Client: The target is bacterial ketosteroid isomerase.

Target sequence: MTVLDTVVNYLAALGKGDVPAAFALFADDVKWHQPGNNKFSGIKNGSANIGEMIGAMMADTQGSFALAPNGNIMVNGSLVACPVRFSGKKADGSTIDMTGIDLFEVVNGKIQNVWLFSDDQAVEDQFWGK

Starting minibinder sequence: SLRARIRRALAQLREVLEEALASPDDDEVERLIRRARAFVFKAYALLAEAEKKGEIDPEEAEEIRDELESIIDDARDGLSGRIDRERFDEILNQ

Consultant: All structures and binding outcomes here are computed predictions, not experimental measurements.

Client: Does Asp74Asn undermine what the starting binder already does well?

Consultant: Yes, it undermines predicted binding. Position 74, on the binder's third helix, makes no lasting target contact with either side chain, so the contacts don't explain the loss. The starting design remains the baseline.

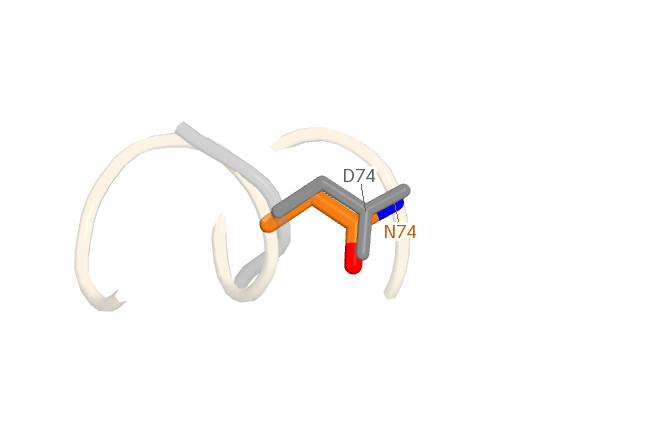
Asp74Asn, with the old side chain gray and the new one orange; target residues, blue in other close-ups, are too distant to appear. The close-ups each come from a single predicted structure, whose polar contacts are dashed; the description keeps to bonds found in a majority of the models.

Client: Can Ala22Glu/Lys42Arg be regarded as beneficial?

Consultant: No, it is predicted to be detrimental. On the binder's second helix, Arg42 keeps the lysine's contact with target Gly55 and adds a salt bridge to target Glu52, but binder Leu46 stops touching that glutamate. Position 22, on the first helix, has no steady contact either way. Neither mutation can be blamed alone.

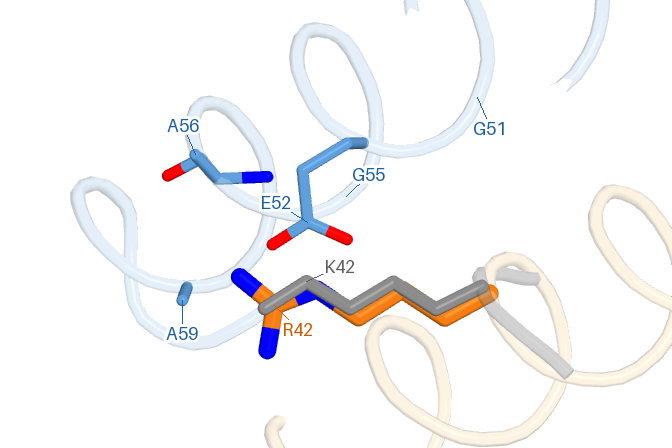
Lys42Arg beside target Glu52, Gly55 and Ala59.

Client: Give a verdict on Lys52Gln: tighter, looser or the same?

Consultant: Looser, by prediction. Binder Lys52, on the second helix, hydrogen-bonds to target Ser47 and the backbone of target Phe23 and Phe26. Glutamine bonds to target Asp28 instead, apparently a poor exchange.

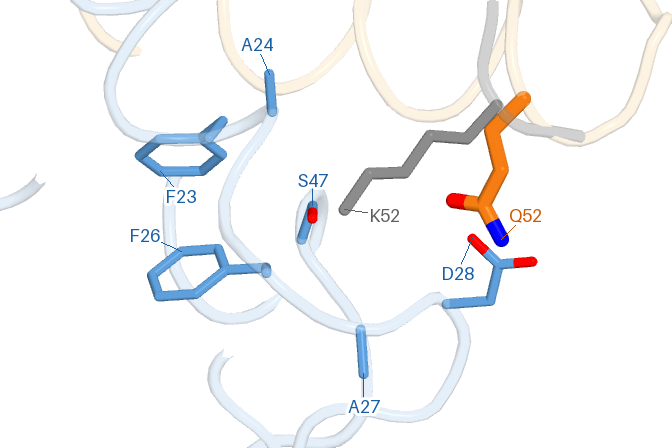
Lys52Gln with target Phe23, Phe26, Asp28 and Ser47.

Client: After Arg37Ile/Ala38Ile, does the binder hold the target more or less avidly?

Consultant: Far less avidly, the predictions suggest. On the baseline's second helix, Arg37 lies against target Met58 and hydrogen-bonds to the backbone of target Gly63, while binder Ala38 nestles against target Met58 and Ala59. The variant cannot be placed reliably. A lost hydrogen bond or crowding at position 38 could be responsible.

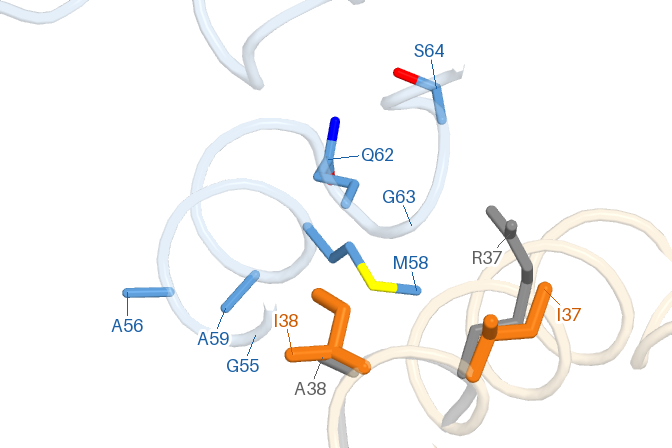
Arg37Ile/Ala38Ile laid onto the baseline's pose, near target Met58, Ala59 and Gly63.

Client: Should I expect Ala38Ser to leave binding intact, or change it?

Consultant: Expect a change, much for the worse. The alanine's fit against target Met58 and Ala59 gives way to an uncertain binding arrangement. Serine adds only a hydroxyl, so I infer that burying a polar group against this nonpolar patch is costly.

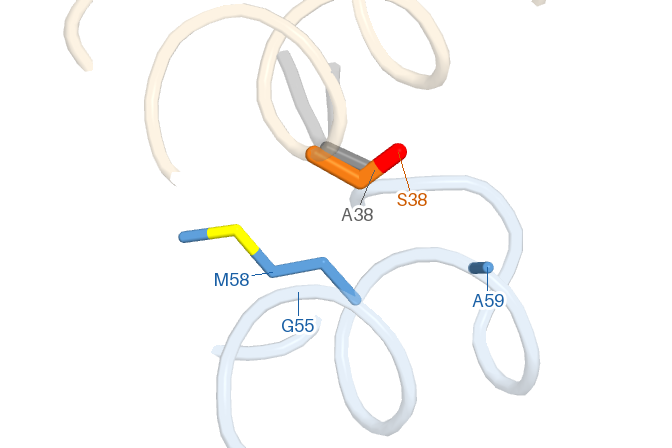
Ala38Ser beside target Gly55, Met58 and Ala59.

Client: If the Ala38Pro variant were built, would it beat the baseline?

Consultant: Probably not; they are predicted to be about even. Proline keeps the contacts with target Met58 and Ala59 and also reaches Gly55. It often strains helices, but its compact, nonpolar ring seems acceptable here. The baseline keeps alanine.

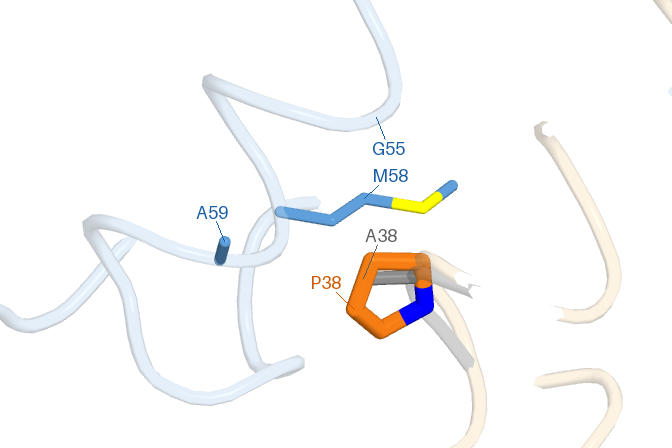
Ala38Pro beside target Gly55, Met58 and Ala59.

Client: Does Glu49Lys undermine what the baseline does well?

Consultant: Yes, predicted binding suffers badly. Binder Glu49, on the second helix, rests on target Ser47 and Ala48 and hydrogen-bonds to the serine's backbone. With lysine, no trustworthy pose emerges. Those target residues begin a helix, where a partial positive charge may disfavor a long, positive side chain.

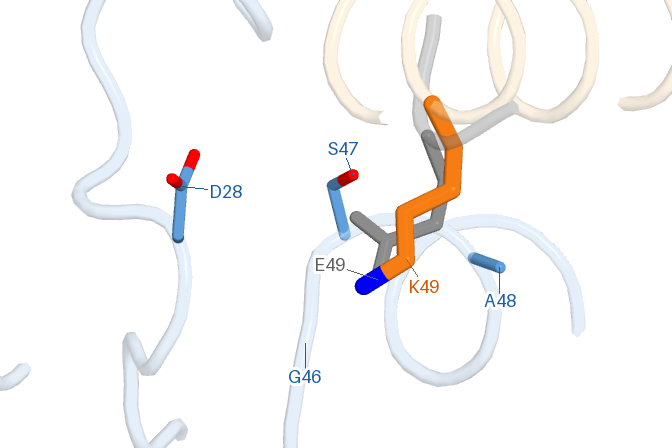
Glu49Lys near target Asp28, Ser47 and Ala48.

Client: Is Arg5Leu beneficial for engaging the target?

Consultant: No, it is computed to be highly detrimental. From the binder's first helix, Arg5 forms a hydrogen bond with target Asn49 and a salt bridge with target Glu52. Leucine's side chain can form neither, which may be why the variant has no dependable placement.

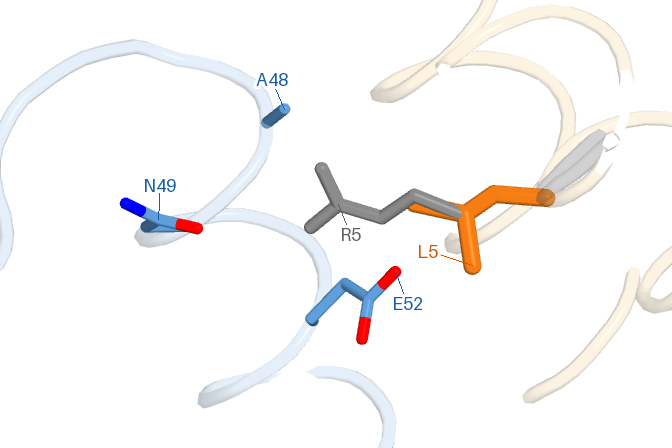
Arg5Leu laid onto the baseline's pose, near target Ala48, Asn49 and Glu52.

Client: What is the verdict on Glu49Asp: tighter, looser or the same?

Consultant: Tighter in the predictions, so Asp49 joins the baseline. It still sits against target Ser47 and Ala48, although the hydrogen bond to the serine's backbone is gone. No new contact explains the gain; perhaps a shorter side chain fits more easily.

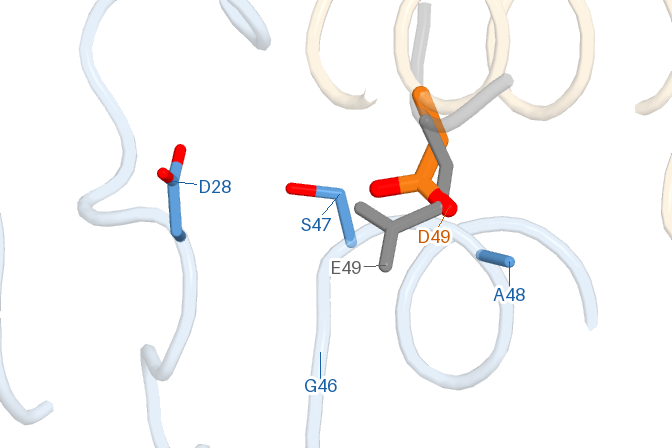
Glu49Asp near target Asp28, Ser47 and Ala48.

Client: With Ala22Glu/Tyr44Arg, does it bind more or less avidly?

Consultant: More avidly, as modelled, and both mutations are carried forward. On the binder's second helix, Tyr44 covers target Val19 and Pro20, whereas arginine touches only the valine. Binder Arg37 also settles against target Gly63, while binder Glu22 again finds no steady partner. The contacts offer no clear explanation, and neither mutation is tested alone.

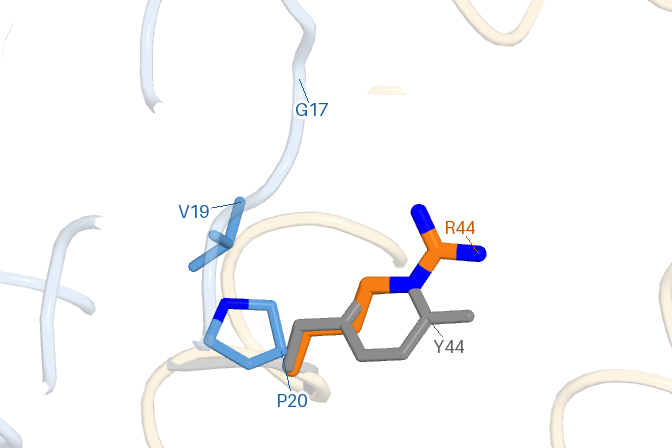
Tyr44Arg beside target Gly17, Val19 and Pro20.

Client: Should Arg37Val/Ala45Met leave binding intact, or change it?

Consultant: It is expected to change it, greatly for the worse. In the baseline, binder Arg37 hydrogen-bonds to the backbone of target Gly63, and binder Ala45, also on the second helix, meets target Phe23. The variant's position on the target is unresolved. Methionine may be too large, and valine cannot replace arginine's hydrogen bond, but the effects can't be separated.

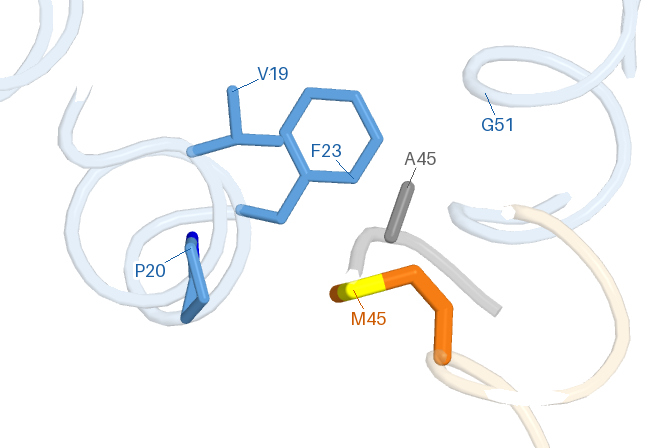
Ala45Met near target Val19, Pro20, Phe23 and Gly51.

Client: Would a Phe41Trp/Asp49Thr variant beat the baseline?

Consultant: Probably not; it is predicted to fall far short. Phe41, midway along the binder's second helix, sits among target Val19, Phe23, Gly51, Ile54 and Met58. Tryptophan occupies the same pocket, reaches target Leu14 and hydrogen-bonds to the backbone of target Gly51. Binder Thr49 adds hydrogen bonds to target Ser47 and the backbone of Ala48. These gains don't explain the loss, though the larger ring or threonine's poor helix propensity might.

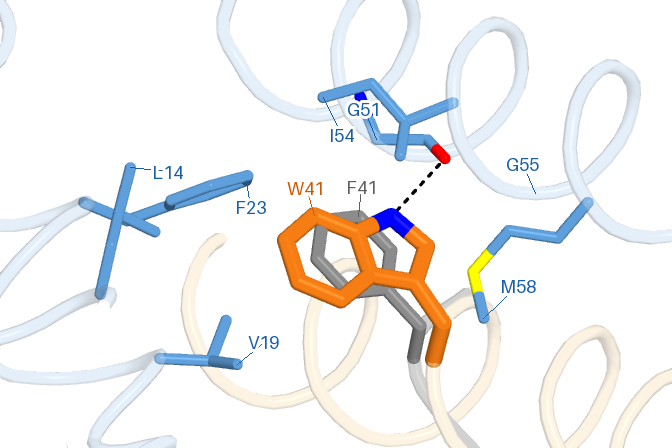
Phe41Trp among target Leu14, Val19, Phe23, Gly51, Ile54 and Met58.

Client: Does Leu46Thr undermine the baseline?

Consultant: Yes, modelled binding weakens. Binder Leu46, on the second helix, leans on target Ala48 and Glu52, while threonine makes no lasting contact. Other contacts shift too: binder Arg5 loses its bond to target Asn49, and binder Phe41 trades target Phe23 for Gly55. Leucine's nonpolar reach probably helps seat the helix.

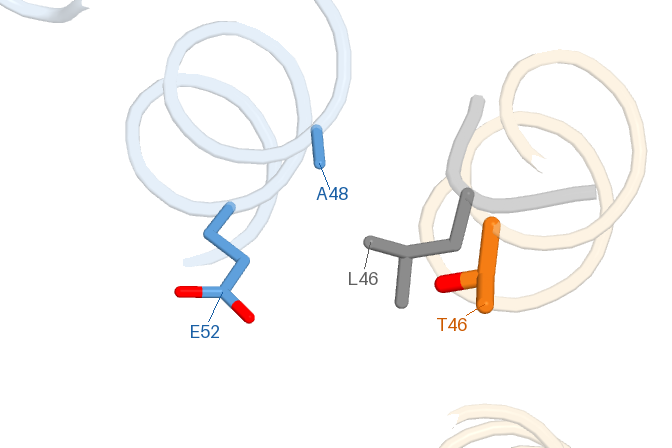
Leu46Thr beside target Ala48 and Glu52.

Client: Can Asp49Ala be regarded as beneficial?

Consultant: Yes, it is predicted to be beneficial, and Ala49 enters the baseline. Alanine preserves the contacts with target Ser47 and Ala48, and binder Ala45 regains contact with target Gly51. Negative charge thus appears unnecessary here. A small, helix-friendly residue may let the surfaces sit closer.

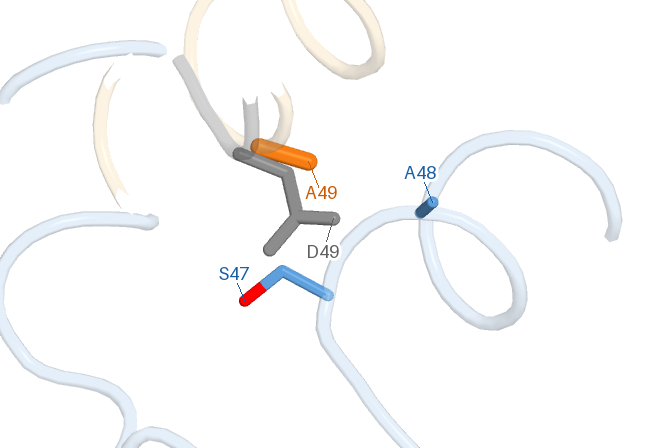
Asp49Ala beside target Ser47 and Ala48.

Client: Is binding tighter, looser or the same with Arg5Gln?

Consultant: Looser, as computed. Arginine's hydrogen bond to target Asn49 and salt bridge to target Glu52 disappear, and glutamine only grazes the glutamate. Binder Ala45 and Leu46 also lose touch with target Gly51 and Glu52, respectively. Taken with Arg5Leu, this suggests that the position needs arginine's reach and charge.

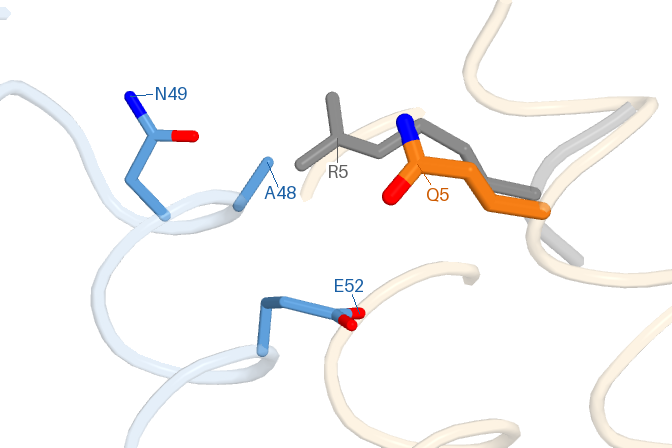
Arg5Gln near target Ala48, Asn49 and Glu52.

Client: After Phe41Asn, does it bind more or less avidly?

Consultant: Much less avidly, according to the predictions. Phenylalanine fills the hydrophobic pocket lined by target Val19, Phe23, Ile54 and Met58, and with asparagine no convincing complex appears. A small polar side chain would presumably leave that pocket unfilled.

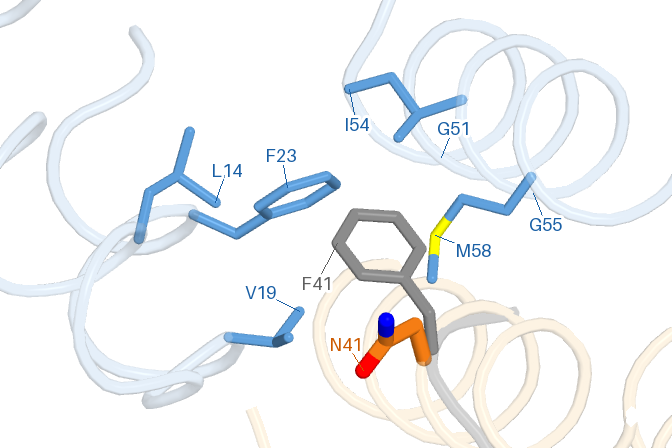
Phe41Asn laid onto the baseline's pose, among target Val19, Phe23, Ile54 and Met58.

Client: Which design comes out best overall?

Consultant: The one carrying Ala22Glu/Tyr44Arg/Glu49Ala. It is predicted to bind far better than the starting design, and its interface is modelled with confidence.

Final sequence: SLRARIRRALAQLREVLEEALESPDDDEVERLIRRARAFVFKARALLAAAEKKGEIDPEEAEEIRDELESIIDDARDGLSGRIDRERFDEILNQ

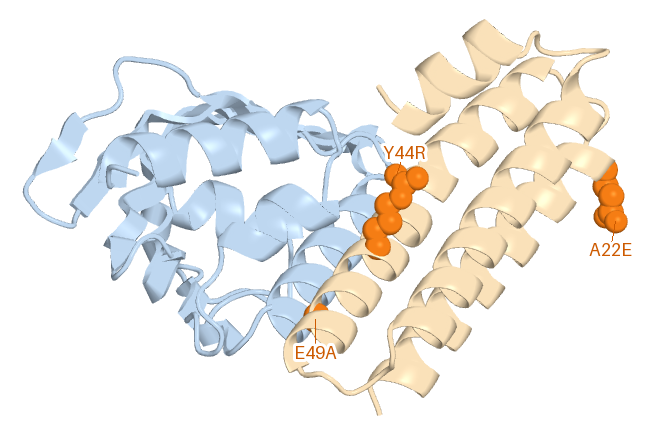
The whole final complex, with the target pale blue, the binder pale orange and the Ala22Glu/Tyr44Arg/Glu49Ala side chains as orange spheres.

Client: What does this target want from a binder?

Consultant: The predictions favor an interface carried by the binder's second helix, with Phe41 in the pocket formed by target Val19, Phe23, Gly51, Ile54 and Met58. Around it they favor compact, nonpolar binder residues: alanine or proline at 38, alanine at 49 and, less certainly, alanine at 45. Binder Leu46 supplies the longer reach to target Ala48 and Glu52.

At the edges, they favor long, positive side chains. Binder Arg5 pairs with target Asn49 and Glu52. In the final design, binder Lys52 bonds to the backbone of target Phe26 and forms a salt bridge with target Asp28, despite the like charge of target Lys110 nearby. Binder Arg37, Arg44 and Glu22 are worth keeping, though their evidence comes only from paired mutations.

On the binder, the predictions argue against serine at 38, asparagine at 41, threonine at 46, lysine at 49 and asparagine at 74, and against removing the charge at 5 or 52. Extra bulk at 38, 41 or 45 is suspect, although isoleucine, tryptophan and methionine there each come with another mutation. Added hydrogen bonds and salt bridges do not by themselves ensure better predicted binding; a close fit appears to matter more.